# Designing a minibinder for a bacterial pyridoxamine 5'-phosphate oxidase domain protein

The target is a bacterial protein containing a pyridoxamine 5'-phosphate oxidase N-terminal domain.

Target sequence: MSQMIPESHKDLLEKPAFGNLGTLMTDGSPQVTPVWVDYDGKFVRFNSAKGRVKDKNVRRDPRVSISLQDPANPYRYLEVRGRVVEITEKGADDHINKLSQKYLGKLVYPFRQPGEVRVTYKIEPQKVSSMG

Starting binder, 77 residues: MSELERLMEEFEKYMKEKKPKTKKEVFDALEEVAKKYGIKLSKYQIAIQEERNEKGERVLLLALSDGNKIASARYVV

In silico complex, binder last:
Amino acid sequence: MSQMIPESHKDLLEKPAFGNLGTLMTDGSPQVTPVWVDYDGKFVRFNSAKGRVKDKNVRRDPRVSISLQDPANPYRYLEVRGRVVEITEKGADDHINKLSQKYLGKLVYPFRQPGEVRVTYKIEPQKVSSMG
Amino acid sequence: MSELERLMEEFEKYMKEKKPKTKKEVFDALEEVAKKYGIKLSKYQIAIQEERNEKGERVLLLALSDGNKIASARYVV
């Protein structure tokens, strides 16, 4: 059952805060890495390259968490636990450019590697908590 | 001093001279400094936020992460 993002902390998905994304390694241990995020009103989305550790992790086990801390207030945060319910290359180039505009102010993502395949991941929120 | 700490130190010096006023200008200034010192920005996660402080002034907040630590700088426009 999906959970609604509280209006009081929805801004943390809209502003360019780092999403500290937790995924599960093959042995079940957690890995946490920063990602760029956005929110389409239903799903928390992130973007990465095909074949990275986080890509392999979520394809194997879709359970994820993501924590967004307010850069201006370290005691204010939003935590979303959920599942990756969509993994797609379709539209992923446009999505990373949108995130580039949000986080860097750059229309085109400036760090694309030759042959890199971008991937968009949609997280369905299942448990949401917040502080601050 | 780590590479990230050195990058941020040199960037803060450059900010005093360049005085960028937008996210794009902050990023472009960071690119110029990184290039000057042979630092690849692609290895960092980068976020630039605009907010207002208690006095209503515009503030640009730059954050960089190498996966182990985060360095940040605040700049009043």

The target's site spans helix residues Lys102, Tyr103 and Leu104, strand residues Pro34 and Val35, and loop residues including Pro16, Phe18, Trp36, Pro71, Lys106 and Phe111. All structures and outcomes here are computed, with no binding measured.

Each design is compared with the parent sequence, the best so far. Mutated residues belong to the binder, and the partners they touch belong to the target.

## Design 1

Problem: What does Phe27→Ile/Asp28→Gln/Ile46→Phe do? Helical Phe27 contacts Leu104, Lys106, Pro110 and Phe111, and Asp28 salt-bridges Lys106. Strand residue Ile46 meets Leu104 and Phe111 and makes a backbone hydrogen bond with Trp36.

Solution: Predicted binding is greatly reduced, and no reliable pose emerges. Disturbed hydrophobic packing, the removed charge, or both could be responsible.

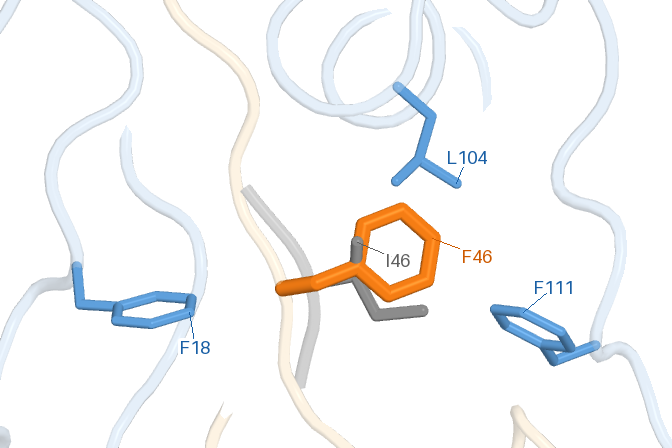
Ile46→Phe overlaid on the parent's pose near target Phe18, Leu104 and Phe111, with the old side chain gray, the new orange and target residues blue. Throughout, dashed lines are the polar contacts of just the one model drawn; the text goes by what most predictions agree on, which may be fewer bonds.

## Design 2

Problem: Loop residue Ser2 and helical Ala29 have no stable target partners. What follows from Ser2→Thr/Ala29→Val?

Solution: The calculation disfavors it. Neither replacement gains a steady partner, so contacts do not explain why.

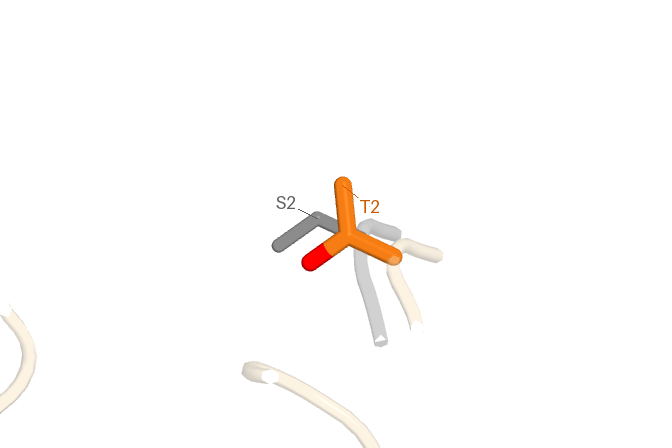
Ser2→Thr, with no target residue close enough to draw.

## Design 3

Problem: Asp28 pairs with Lys106; on the first strand, Gln45 contacts Phe18 and Pro34, and Glu51 grazes Ala72. How does Asp28→Ala/Gln45→Asp/Glu51→Gln fare?

Solution: It brings a large predicted loss, with no trustworthy pose. Removing the salt bridge or placing charge beside nonpolar rings may be costly.

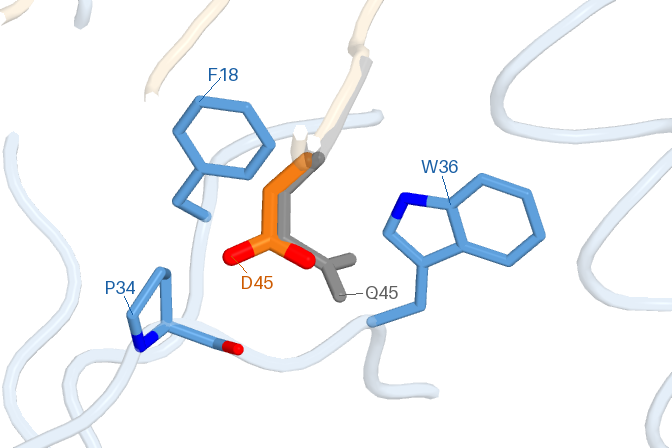
Gln45→Asp overlaid on the parent's pose near target Phe18, Pro34 and Trp36.

## Design 4

Problem: What about Met8→Ile/Gln45→Met/Glu51→Tyr? Helical Met8 has no steady partner, Gln45 meets Phe18 and Pro34, and Glu51 skims Ala72.

Solution: Predicted binding is improved, making this the parent sequence. Met45 additionally reaches Val35 and Trp36, Tyr51 rests on Ala72, and binder Gln49 gains a hydrogen bond to Pro16's backbone. Ile8 stays off the interface. Broader nonpolar packing probably helps, though no mutation is isolated.

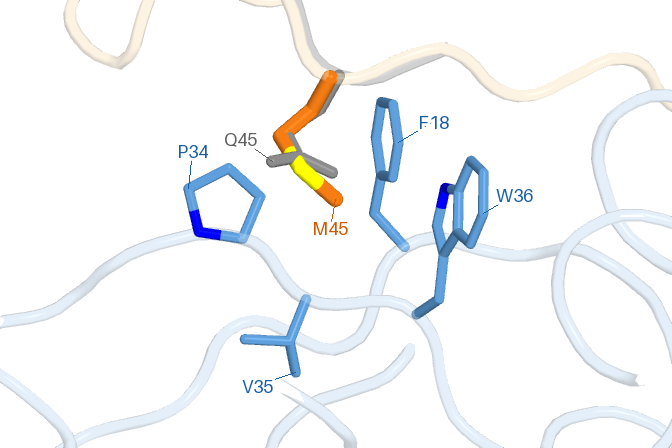
Gln45→Met with target Phe18, Pro34, Val35 and Trp36.

## Design 5

Problem: Helical Lys23 hydrogen-bonds to Lys102's backbone and touches Leu104 and Gly105; Phe27 covers Leu104, Lys106, Pro110 and Phe111. What does Lys23→Phe/Phe27→Thr change?

Solution: By the model, it is less likely to bind. Phe23 touches Pro16 instead, and Thr27 hydrogen-bonds to Leu104's backbone but loses Pro110 and Phe111. New bonds from binder Glu31 to Lys106 and binder Ser42 to Gln113 apparently cannot compensate.

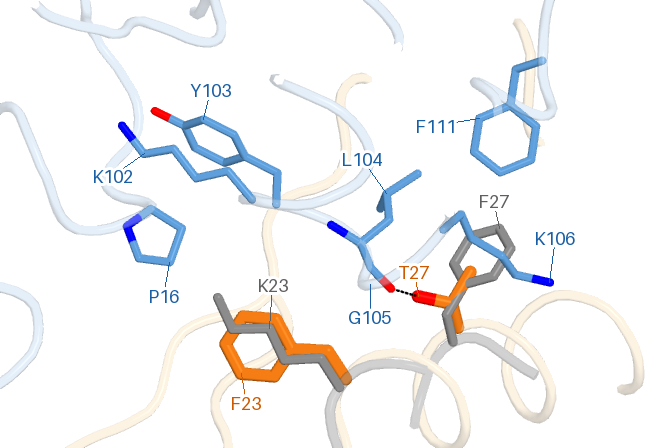
Lys23→Phe/Phe27→Thr with target Pro16, Lys102 through Lys106, and Phe111.

## Design 6

Problem: Lys23 bonds to Lys102's backbone, loop residue Ser42 touches Phe111, and strand residue Gln49 bonds to Pro16 and contacts Pro71. How does Lys23→Tyr/Ser42→Phe/Gln49→Tyr compare?

Solution: It is expected to reduce affinity sharply. The new rings meet Leu104, Phe111 and the Lys15/Pro16/Pro71 patch, respectively, but both hydrogen bonds disappear. Those losses or the added bulk may be responsible.

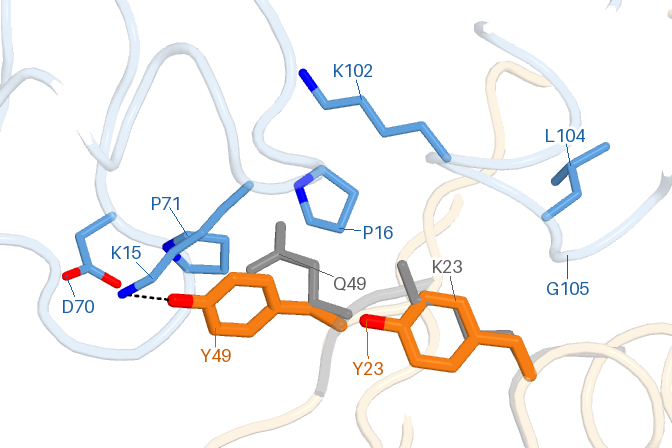
Gln49→Tyr and Lys23→Tyr with target residues including Pro16, Pro71, Lys102 and Leu104.

## Design 7

Problem: Loop residue Leu41 touches Phe111, Ile46 meets Trp36, Leu104 and Phe111, and Ala47 lies against Phe18 and Tyr103. What follows from Leu41→Asp/Ile46→Val/Ala47→His?

Solution: The calculation strongly disfavors it and cannot place the binder confidently. Charge beside Phe111, reduced packing at 46 or crowding at 47 could each contribute.

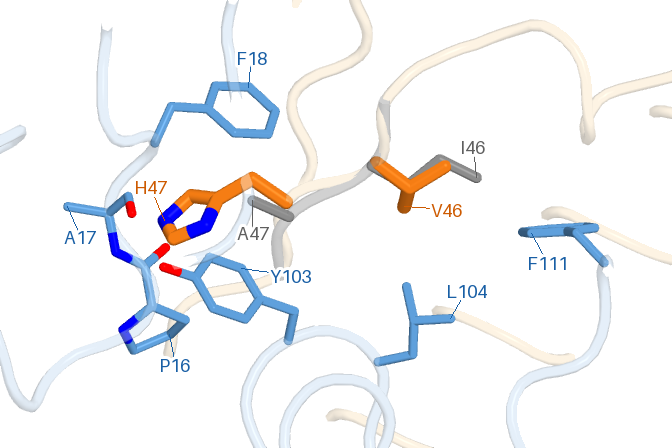
Ile46→Val/Ala47→His overlaid on the parent's pose near target Phe18, Tyr103, Leu104 and Phe111.

## Design 8

Problem: Met45 lies against Phe18, Pro34, Val35 and Trp36. What does Met45→Arg do?

Solution: A large predicted loss follows, without a dependable pose. This nonpolar patch probably cannot repay the cost of stripping water from a charged group.

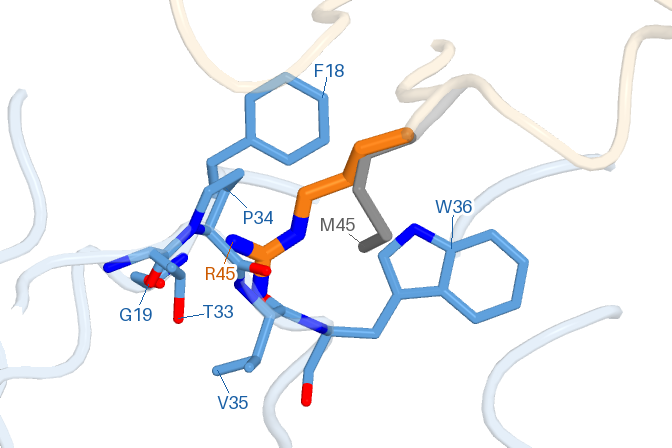
Met45→Arg overlaid on the parent's pose near target Phe18, Pro34, Val35 and Trp36.

## Design 9

Problem: Lys23 bonds to Lys102's backbone, and Met45 occupies the Phe18–Trp36 patch. How does Lys23→Tyr/Met45→Trp fare?

Solution: It is far less likely to bind, by the model, and its placement is uncertain. Tryptophan may be too bulky, although replacing Lys23 could also matter.

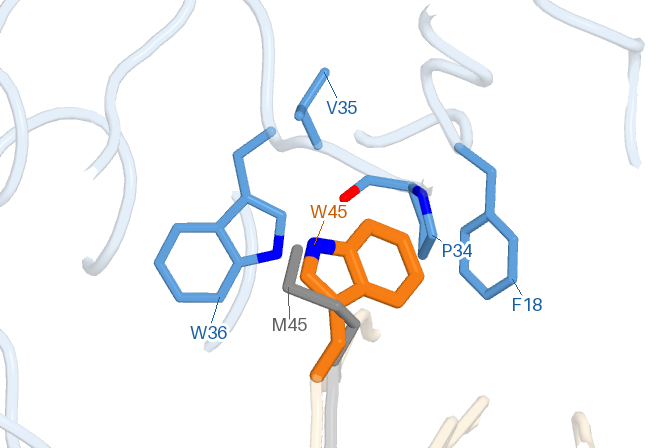
Met45→Trp with target Phe18, Pro34, Val35 and Trp36.

## Design 10

Problem: Ala63, on the second strand, touches Phe18. What does Ala63→Leu change?

Solution: It is expected to enhance affinity and joins the parent sequence. Leucine keeps Phe18 and also reaches Pro71, plausibly filling nonpolar space that alanine leaves open.

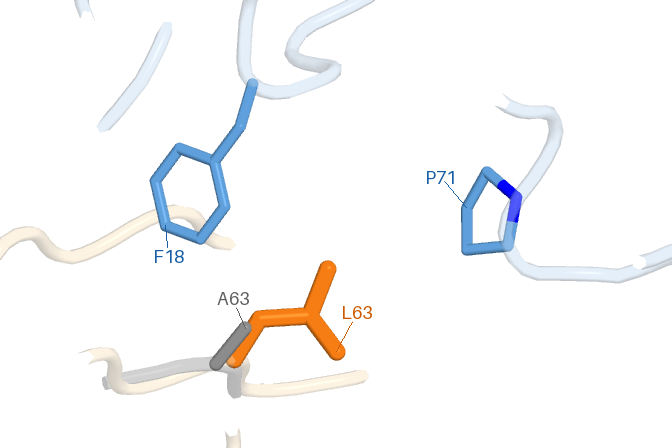
Ala63→Leu with target Phe18 and Pro71.

## Design 11

Problem: Strand residue Ile48 shares a backbone hydrogen bond with Tyr103 and contacts Leu104. What follows from Ile48→Trp?

Solution: Predicted binding is greatly reduced. The backbone bond survives, but Leu104 packing and binder Gln49's bond to Pro16 vanish. Despite contacts gained elsewhere, the large ring seems to fit poorly.

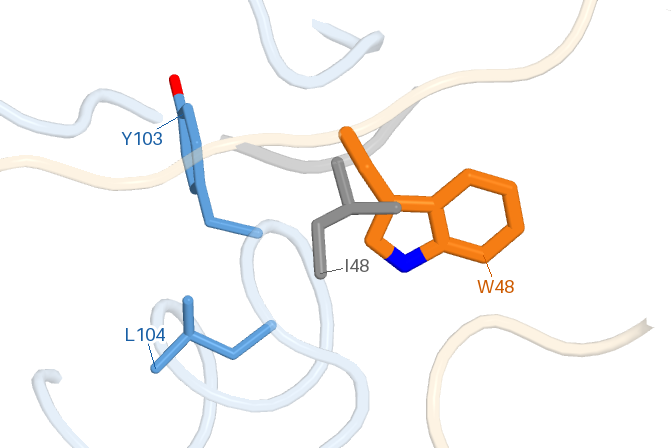
Ile48→Trp with target Tyr103 and Leu104.

## Design 12

Problem: Lys23 hydrogen-bonds to Lys102's backbone. How does Lys23→Met compare?

Solution: The result is a predicted loss. Methionine lies against Tyr103, Leu104 and Gly105 but cannot donate that bond, suggesting that lysine's amino group is worth more than the packing.

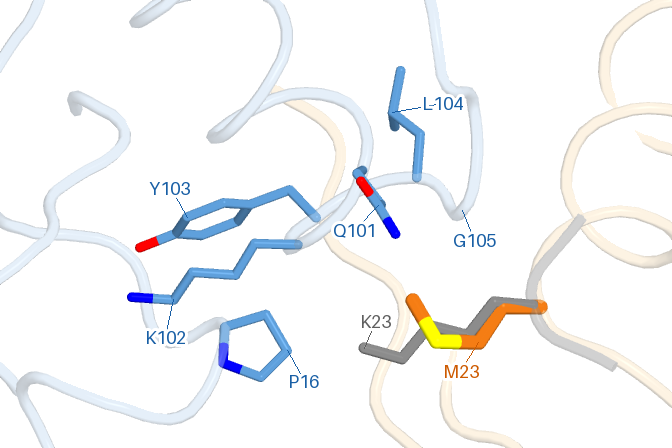
Lys23→Met with target Pro16 and Gln101 through Gly105.

## Design 13

Problem: With Lys23 bonded to Lys102's backbone and Phe27 covering Leu104, Lys106, Pro110 and Phe111, what does Lys23→Arg/Phe27→Met do?

Solution: It is strongly disfavored by the calculation. Arginine keeps the bond, and binder Glu31 pairs with Lys106, but Met27 misses Pro110 and Phe111. That lost coverage is a plausible cause, though arginine is not tested alone.

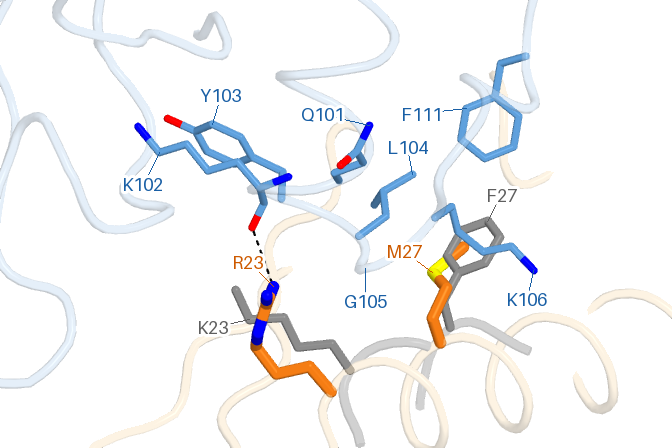
Lys23→Arg/Phe27→Met with target Gln101 through Lys106, and Phe111.

## Design 14

Problem: Gln49 bonds to Pro16's backbone and touches Pro16 and Pro71; Ile70, on the third strand, has no steady partner. What about Gln49→Ala/Ile70→Thr?

Solution: A predicted gain makes this the parent sequence. Ala49 keeps only Pro71, binder Tyr51 settles against Ala72, and Thr70 stays off the interface. The Pro16 bond appears dispensable, and a small residue may seat the strand better, though either mutation could contribute.

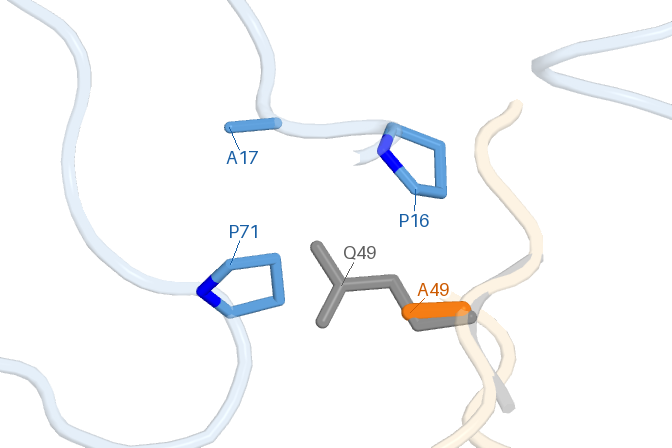
Gln49→Ala with target Pro16, Ala17 and Pro71.

## Design 15

Problem: Helical Lys24 sits near the like-charged Lys106, Leu63 contacts Phe18, and strand residue Ser65 grazes Phe18 and Pro34. What does Lys24→Ala/Leu63→Met/Ser65→Ala change?

Solution: Predicted binding is essentially unchanged, so the parent sequence stays. Met63 trades Phe18 for Pro71, and both alanines only brush the target. Relieved repulsion might offset lost packing.

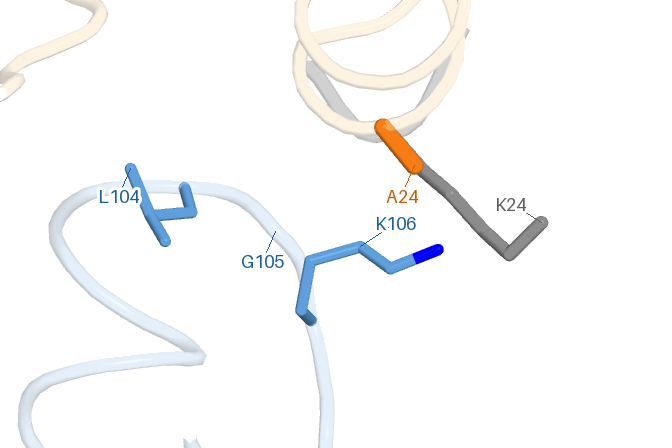
Lys24→Ala with target Leu104, Gly105 and Lys106.

## Design 16

Problem: Ile48 bonds to Tyr103 and contacts Leu104, while loop residue Asn68 has no stable partner. How does Ile48→Val/Asn68→Asp fare?

Solution: It is expected to reduce affinity. Val48 keeps the backbone bond but, like tryptophan, loses Leu104, suggesting a need for a close fit. Asp68 makes no steady contact, yet may also contribute.

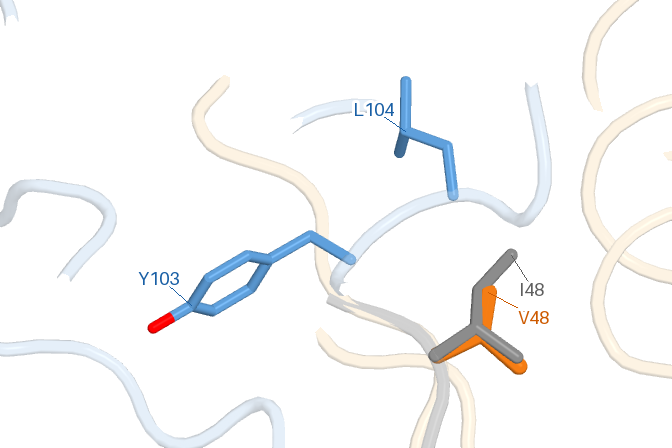
Ile48→Val with target Tyr103 and Leu104.

## Design 17

Problem: Ile46 meets Trp36, Leu104 and Phe111, and Ala49 touches Pro71. What follows from Ile46→Phe/Ala49→Leu?

Solution: The model finds it much less likely to bind. Phe46 keeps the same partners, Leu49 adds Pro16, and binder Glu31 pairs with Lys106. However, binder Tyr51 and Leu61 lose Ala72 and Pro71, respectively, perhaps because extra bulk displaces the strands.

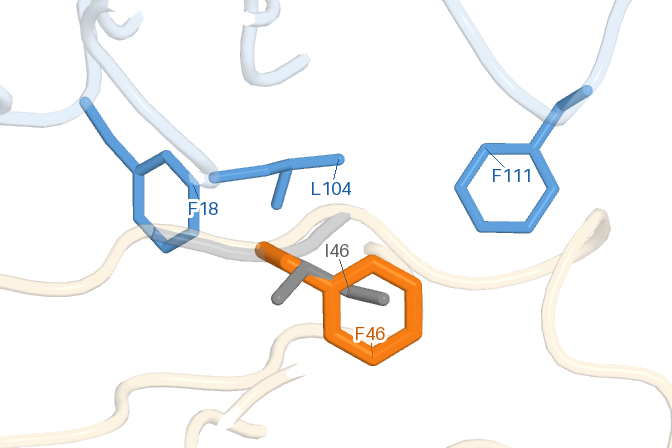
Ile46→Phe with target Phe18, Leu104 and Phe111.

## What the predictions favor

Design 14 is the best overall, with a confidently modelled interface and a large predicted gain over the start. It carries Met8→Ile/Gln45→Met/Gln49→Ala/Glu51→Tyr/Ala63→Leu/Ile70→Thr.

Final binder: MSELERLIEEFEKYMKEKKPKTKKEVFDALEEVAKKYGIKLSKYMIAIAEYRNEKGERVLLLLLSDGNKTASARYVV

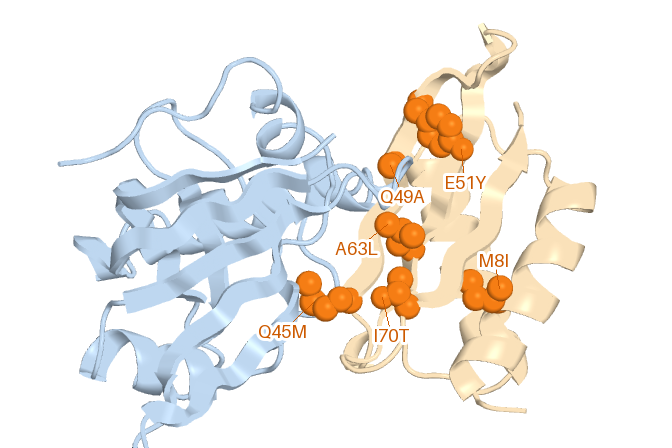
The final complex, with the target pale blue, the binder pale orange and side chains differing from the start as orange spheres.

The predictions favor a binder strand held by backbone hydrogen bonds from Ile46 to target Trp36 and Ile48 to target Tyr103, with both isoleucines against target Leu104. They favor flexible, nonpolar Met45 on the target's Phe18–Trp36 patch, Leu63 against target Phe18, small residues at 47 and 49, and Tyr51 beside target Ala72.

On the binder's helix, they favor Lys23 donating to target Lys102's backbone, aromatic Phe27 reaching target Pro110 and Phe111, and acidic Asp28 opposite target Lys106. Binder Leu41 adds nonpolar cover for target Phe111.

The clearest things to avoid, by the model, are arginine at binder position 45, tryptophan at 48 and a nonpolar residue at 23, each tested alone. Combined mutations also caution, less firmly, against charge at 41, large rings at 45 and 46, bulk at 49 and losing the ring at 27.